A nanobody against an RHS repeat protein

A patch of beta strands bearing aliphatic and aromatic side chains poses a mixed chemical problem when a glutamate sits among them and a proline-containing loop lies alongside. A binder has to cover the greasy surface while finding partners for the polar groups it takes away from water. Here the patch belongs to an RHS repeat-associated core domain-containing protein from Betaproteobacteria, and the binder is a 126-residue nanobody.

The target sequence, possibly one domain of the protein: MVNTYNNAGRLIQLQRGAAITQYSYNALGQRLQKTNGNGTLRYVYDQAGHLLGEYQANGTAIQETIWLGDMPIAVIKPSADPQNPATYYVWADHLGTPRQITAAANNQLVWRWDSEAFGDTLPNQDPSNSGTTFVYNLRFPGQYYDQESGHFYNYFQDYDPATGRYVESDPIGLDGWSFSTYGYVGGSCLVV

The starting nanobody: QVQLVESGGGLVQAGGSLRLSCAASGRGFYILLMGWFRQAQGKEREFVATIYWGSGRTYYTNSVKGRFTISRDDATNTVYLQMNSLKPEDTAIYYCAAKVLERIPGSGPWLEAIYWGQGTQVTVSS

Modelled complex:
């Protein structure tokens, strides 16, 4: 396995035998896309820096996370009917770390992660033995598990792991959307 | 619980334009997607357009592509349908719909729910 990094220490290429995976980043240092023999995966972030979704090169959604402030509360995945995406409830701990995911349609547990420390275990992707795996790559706040590299990519720059809290920041993002559009929706709902 | 209030319907000449709006109000909810459906007299309710709230992705039924545009205002929880180049066959009651996650006090986690507006009449004269 051969890893290539840019001068900032960010992974830009992974070679595993004949398989090559390439990564690119936007001006903010956020991972923008990943390309290999299976195609291109694009990452989209909201103005607060949360990973909003993962998409194929043609724009087809792979999954989207619903954020209420800094808390992931649901994941939607495409279905055959675009008016009725598959909804999954995210059960996060008090720090916003996803721990269990259940399907809204039948309340089946589809994903579970019991790690107490960064990176020491993988999630159970089929805890109900359904025969189908549920893929979800978010981990501790601001971290994404990249399967090709086996690395945690940290996309959330203001998280303080020593306190388990996000540092308050100015969330003017890539497209200039206001902080109140995304952050306060989550904060308002959580306070209730 | 969530309430949806439509507005902007009315009578318009063929070739004209109308803009519908629908505001979602209530406590303790997050919008997953909103959309528009319509029902002409004597016909079943049919899908018109939808918008995913987080990503902004849109979907349209074939008969309105290029003429209708769905959009949203996240700050006011309002969805819009800009209807241009209207035809008599667009005459219908237009309904707003929202799929949300909501939290009912004392209930526990967020739950998916679907809400409908009361409908607004659009009439396109020939």
């Amino acid at each position: 396995m051969v890893n290539t990094y840019n001068n900032a220490g960010r992974l830009i290429q992974l070679q595993r035998g004949a398989a090559i995976t390439q990564y690119s980043y936007n001006a903010l240092g956020q991972r923008l896309q990943k390309t290999n023999g299976n195609g291109t995966l694009r990452y989209v972030y909201d103005q607060a820096g949360h990973l909003l979704g993962e998409y194929q090169a043609n724009g087809t959604a792979i999954q989207e996370t619903i954020w209420l402030g800094d808390m992931p509360i649901a994941v939607i995945k495409p279905s055959a009917d675009p008016q009725n995406p598959a909804t999954y409830y995210v059960w996060a701990d008090h720090l916003g770390t996803p721990r269990q995911i259940t399907a809204a349609a039948n309340n089946q547990l589809v994903w579970r992660w019991d790690s107490e420390a960064f990176g020491d275990t993988l999630p159970n992707q089929d805890p109900s033995n359904s025969g189908t795996t549920f893929v979800y790559n978010l981990r501790f706040p601001g971290q994404y598990y990249d399967q090709e590299s086996g690395h945690f990519y940290n996309y959330f720059q203001d998280y303080d792991p020593a306190t388990g809290r996000y540092v308050e920041s100015d969330p003017i993002g890539l497209d200039g959307w206001s902080f109140s559009t995304y952050g306060y929706v989550g904060g308002s709902c959580l306070v209730v | 619980q969530v309430q949806l209030v439509e507005s902007g319907g009315g009578l318009v000449q063929a070739g004209g334009s109308l803009r519908l709006s629908c505001a979602a109000s209530g406590r303790g909810f997050y919008i997953l997607l909103m959309g528009w459906f319509r029902q002409a007299q004597g016909k079943e309710r049919e899908f018109v357009a939808t918008i995913y709230w987080g990503s902004g992705r849109t979907y349209y039924t074939n008969s309105v592509k290029g003429r209708f545009t769905i959009s949203r205002d996240d700050a006011t929880n309002t969805v819009y349908l800009q209807m241009n180049s209207l035809k008599p066959e667009d005459t219908a009651i237009y309904y707003c719909a929202a799929k949300v996650l909501e939290r009912i006090p004392g209930s526990g986690p967020w739950l998916e729910a679907i809400y409908w507006g009361q409908g607004t009449q659009v009439t396109v004269s020939s």

Numbering runs sequentially along each chain, with no antibody scheme. Every structure and every effect on binding is computed, not measured.

At the start, binder Y30 and L32 in CDR1 rest on target I66. In CDR2, S55 hydrogen-bonds to target E64, R57 forms a salt bridge with the same glutamate, and Y52 and Y59 meet the target loop around P82. In CDR3, L101, P109 and W110 together cover target L68, I73, Y89 and W91, while binder E112 hydrogen-bonds to target T87 and Y89. Each candidate is made from the best design so far, the parent, and compared with it.

The first candidate carries the swap S55N, and predicted binding is much weaker. The serine hydroxyl bonds to target E64, whereas the asparagine variant cannot be placed reliably on the target. Asparagine can also donate a hydrogen bond, so its greater length or different geometry is the likely trouble.

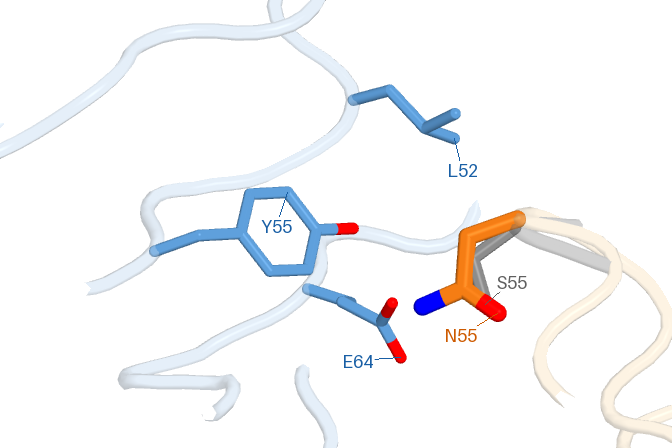
S55N on the parent's pose near target L52, Y55 and E64, with the old side chain gray, the new one orange and target residues blue. Each close-up shows one of several predicted models, with close polar atoms joined by dashes; the text counts only contacts that most of the models share.

Combining Y30H, S55N and L111I makes predicted affinity fall steeply. In the parent, Y30 lies against target I66 and L111 only grazes target Y89. No dependable complex emerges, but S55N alone does as much, so the other swaps cannot be judged.

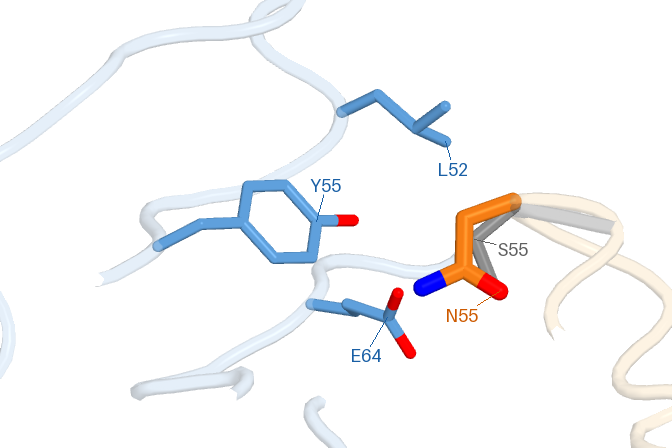
S55N overlaid on the parent beside target L52, Y55 and E64.

With G28N, S55N and L111I, the candidate ranks far lower. Binder G28 in CDR1 has no lasting target contact to lose. The pose is again uncertain, and replacing the serine that meets target E64 would be explanation enough.

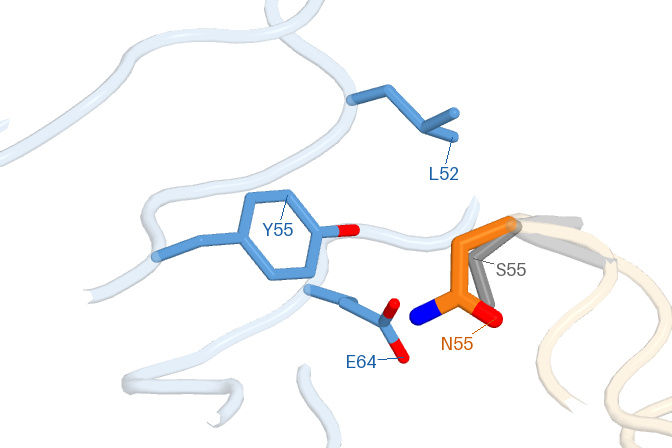
Target L52, Y55 and E64 around S55N, in the parent's pose.

The set Y30R, Y59F and L111P is predicted to weaken binding greatly. It puts a charge where the binder covers target I66, removes a hydroxyl from the ring lying on target P82, and constrains the CDR3 backbone with proline. Any of these might account for the absence of a clear pose.

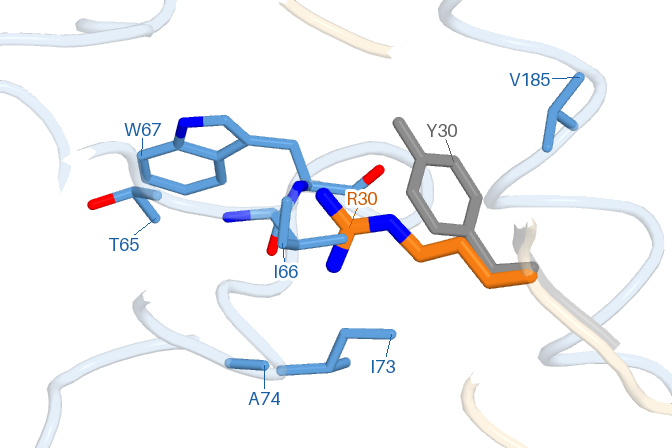
Y30R on the parent's pose near target I66, W67 and I73.

For R27K, F29I and R57Y together, predicted affinity is far lower. Of the original residues, only binder R57 steadily touches the target, lying on A61 and pairing with E64. A rigid ring may fit poorly there, but with no trustworthy structure and no swap isolated, that is a guess.

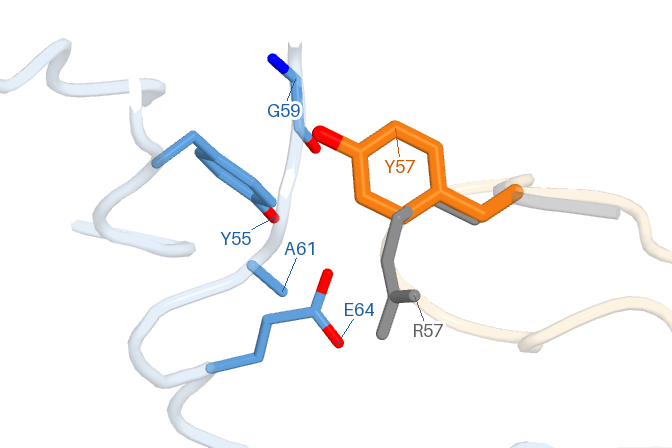
R57Y on the parent's pose near target Y55, A61 and E64.

Y52F alone is predicted to weaken binding sharply. The tyrosine lays its ring on target P85 and hydrogen-bonds to the backbone of target P82. Phenylalanine lacks only the hydroxyl, yet the variant finds no settled position, which suggests that this bond anchors CDR2 to the target loop.

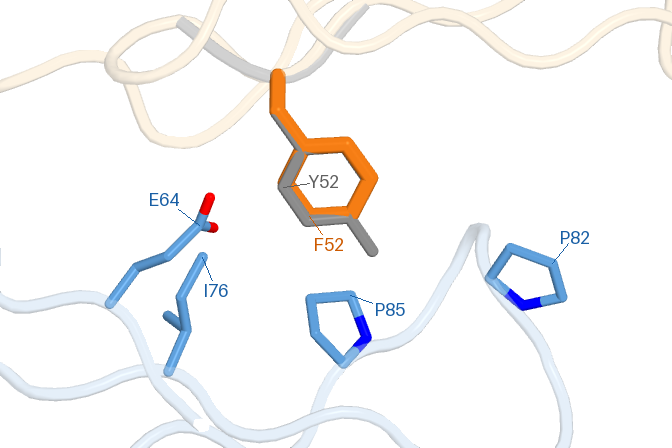
Y52F overlaid on the parent among target I76, P82 and P85.

R57L leaves predicted binding about the same. Leucine gives up the salt bridge to target E64, keeps contact with target A61 and adds target Y55. Elsewhere, binder K99 gains a hydrogen bond to the target P85 backbone, and binder E112 reaches target A104. These contacts may offset the lost charge pair. The starting design remains the parent.

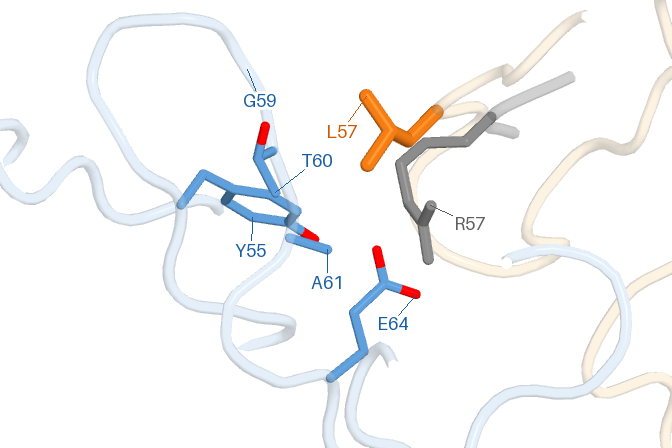
R57L beside target Y55, A61 and E64.

With F29I, Y30V and P109L, predicted affinity rises. Binder position 29 still makes no steady contact. V30 sits on target I73 where the tyrosine sat on I66, L109 takes over the proline's contact with target W91, and binder W110 gains target Y89. Branched aliphatic side chains plausibly fit these hydrophobic strands better, though no single swap can take the credit. All three pass into the new parent.

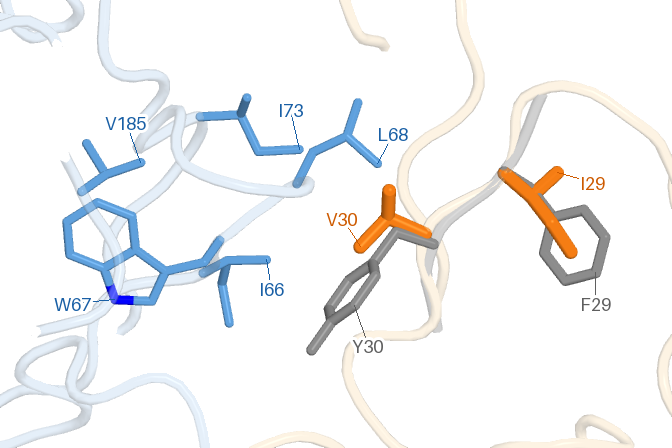
Y30V and F29I with target I66, L68 and I73.

The candidate bearing L32R, S55G and R57Q ranks far lower. It brings a charge to the contact with target I66 and removes both the hydrogen bond and the salt bridge to target E64. No reliable arrangement is found, and these possible causes cannot be separated here.

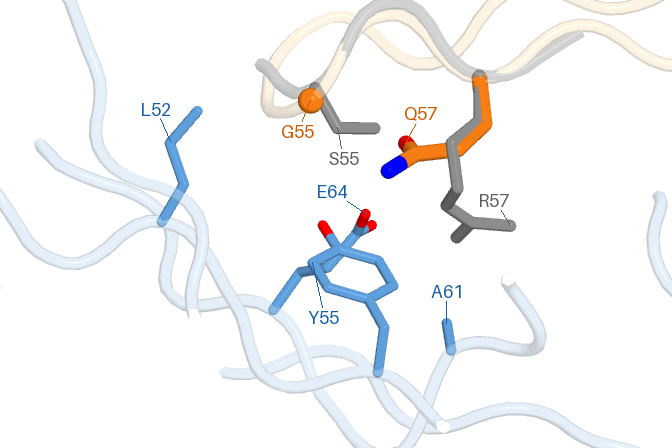
R57Q and S55G on the parent's pose near target Y55, A61 and E64.

After V30F, predicted binding is much weaker. Valine rests on target I73, but phenylalanine has no steady partner and the nanobody adopts a different pose. Size alone is an incomplete explanation, since the starting design accommodates tyrosine here. The effect may depend on the missing hydroxyl or on the swaps since acquired.

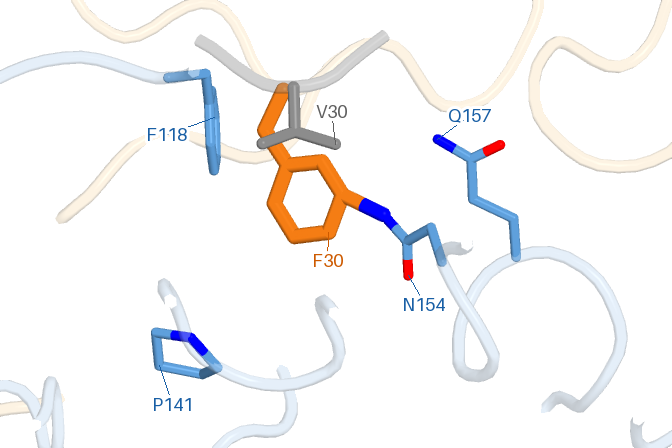
V30F with the parent laid onto the new pose, near target F118, P141, N154 and Q157.

G54A, in CDR2, is predicted to strengthen binding. Glycine and alanine both merely brush target L52, so direct contact does not explain the gain. Binder K99 acquires a hydrogen bond to the target P85 backbone, while binder W110 loses target Y89. Alanine restricts the backbone more than glycine and may steady the loop beside binder S55. This candidate becomes the parent.

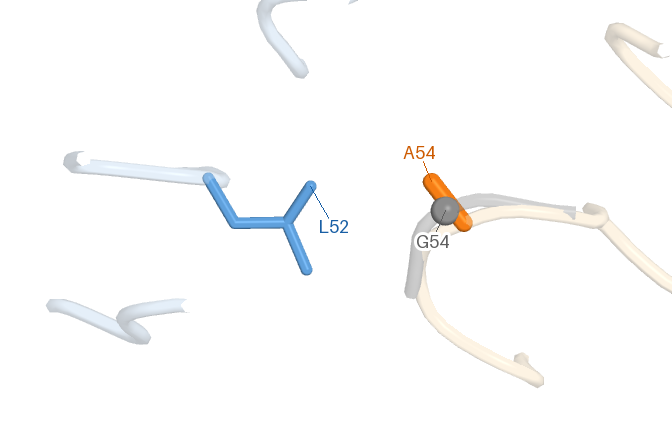
G54A next to target L52.

Predicted affinity hardly moves with L32I. The side chain shifts from target I66 to target I76, while binder L101 picks up target I66 and Y89 and binder E112 also leans on that tyrosine. Hydrophobic coverage seems to be redistributed without net gain, and the parent keeps its leucine.

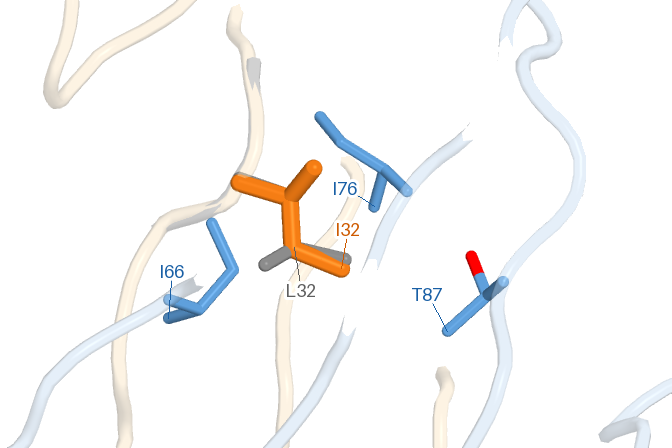
L32I among target I66, I76 and T87.

R57Q on its own ranks about level with the parent. Arginine's contacts with target Y55, A61 and E64 give way to a hydrogen bond to the target G59 backbone. Binder Y59 gains a bond to the target A61 backbone, and framework residue F37 leaves target Q83. The salt bridge again looks replaceable, which points to L32R or S55G in the earlier set containing R57Q. The swap is not kept.

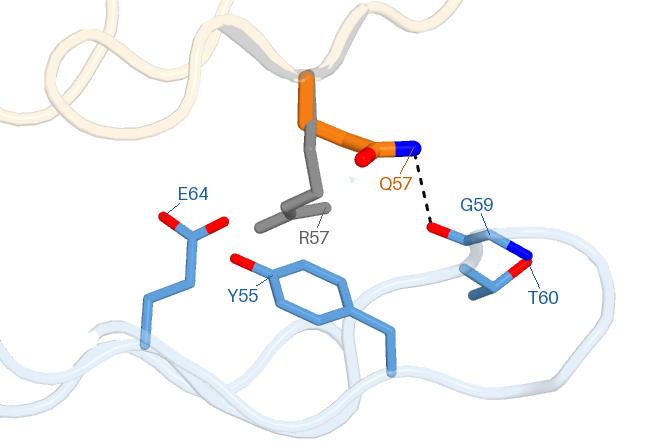
R57Q with the parent laid onto the new pose, near target Y55, G59 and E64.

When V30F, L33K and W110Y come together, predicted affinity falls a long way. In the parent, V30 and W110 share target I73, W110 also covers target L68, and L33 lies on target Q83 and P85. The variant has no well-defined pose. A new charge or a smaller ring could contribute, but V30F is already damaging alone.

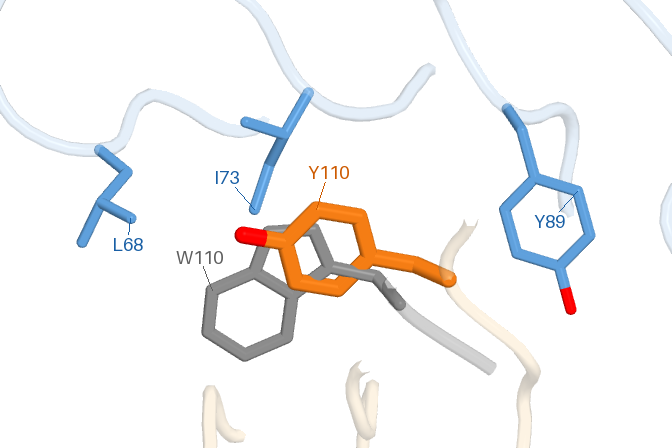
W110Y on the parent's pose near target L68, I73 and Y89.

L111N makes little difference to predicted binding. Either side chain only skims target Y89, which probably explains why a polar residue is tolerated. Binder W110 regains target Y89 as binder K99 loses its bond to target P85, and the parent stays as it is.

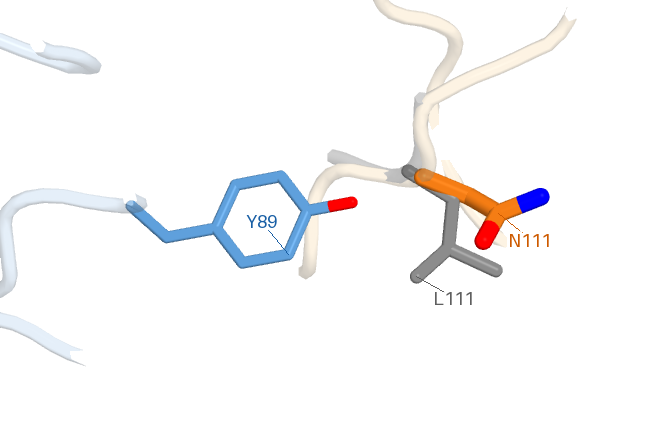
L111N beside target Y89.

Predicted binding is far weaker with Y52N, R103K and L109V. Binder Y52 covers target I76 and P85 and bonds to the P82 backbone, binder L109 meets target W91, and binder R103 has no steady partner. The complex is left unresolved. Given Y52F, losing the tyrosine is the leading suspect, although the shorter valine could also matter.

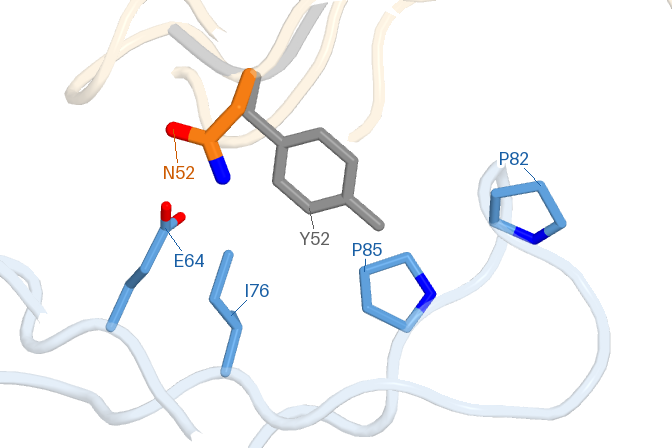
Y52N overlaid on the parent near target I76, P82 and P85.

The single swap L33Y ranks far lower. This CDR1 leucine fits against target Q83 and P85, and with tyrosine no convincing placement appears. Binder F47 and Y52 also press on that loop, so there may be no room for another ring.

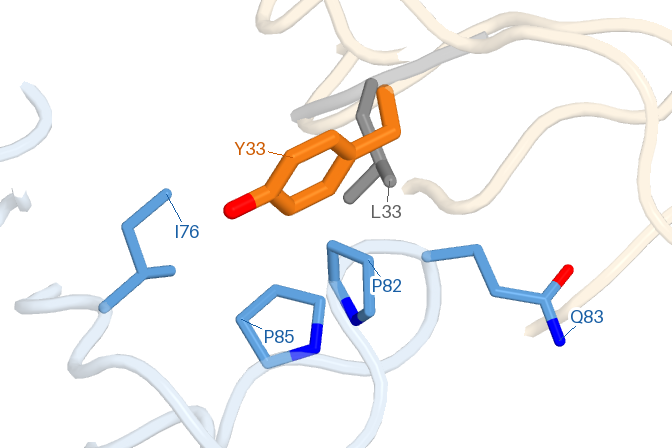
L33Y on the parent's pose near target P82, Q83 and P85.

L32F, Y52I and R103N together give much lower predicted affinity. They enlarge the side chain on target I66, remove the ring and hydroxyl that meet target P85 and P82, and alter a position without steady contact. The pose is uncertain, as with every other replacement of binder Y52, though L32F may share the blame.

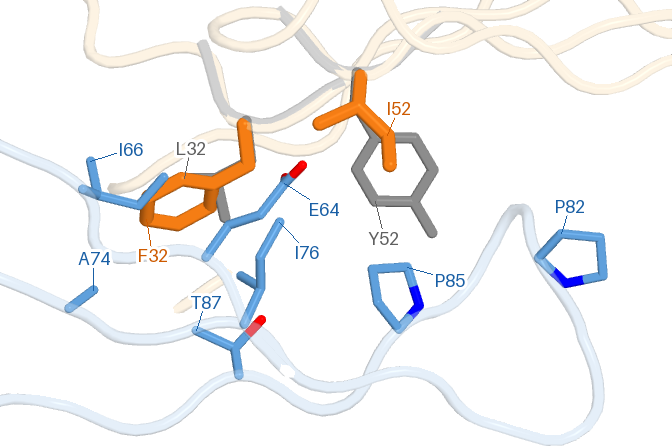
Y52I and L32F on the parent's pose near target I66, I76, P82 and P85.

The best design overall carries F29I, Y30V, G54A and P109L. It ranks far higher than the start, and its interface is predicted with confidence.

Its sequence: QVQLVESGGGLVQAGGSLRLSCAASGRGIVILLMGWFRQAQGKEREFVATIYWASGRTYYTNSVKGRFTISRDDATNTVYLQMNSLKPEDTAIYYCAAKVLERIPGSGLWLEAIYWGQGTQVTVSS

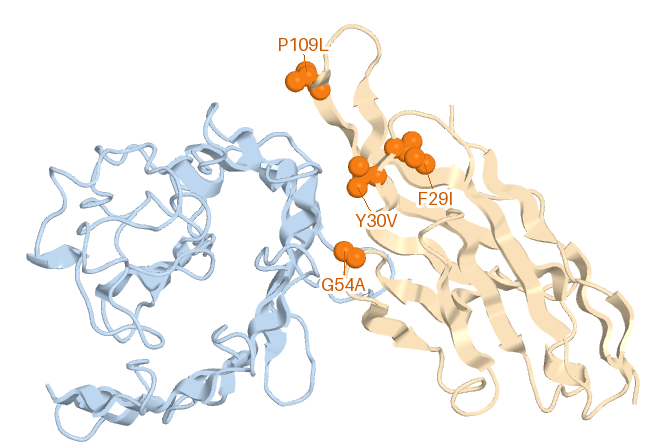
The whole final complex, with the target pale blue, the binder pale orange and side chains that differ from the start as orange spheres.

On this target, the predictions favor hydrophobic side chains across the strands: binder V30 and L101 on target I73, binder L32 on target I66, binder W110 on target L68 and I73, and binder L109 on target W91. They also favor precise polar partners, above all a tyrosine at binder position 52 for the target P82 backbone and a serine at 55 for target E64, with alanine preferred to glycine at 54. Binder L33 and framework F37 and F47 meet target Q83. Binder K99 bonds to target N84 and P85, and binder E112 to target T87 and Y89, although no swap tests either.

There is latitude at binder position 57, where leucine or glutamine serves about as well as arginine, at 32 for isoleucine, and at 111 for asparagine. The predictions argue against removing the hydroxyl at 52, or placing asparagine at 55, phenylalanine at 30 or tyrosine at 33. Positive charges at 30, 32 and 33 also look unfavorable, though that evidence comes only from combined swaps.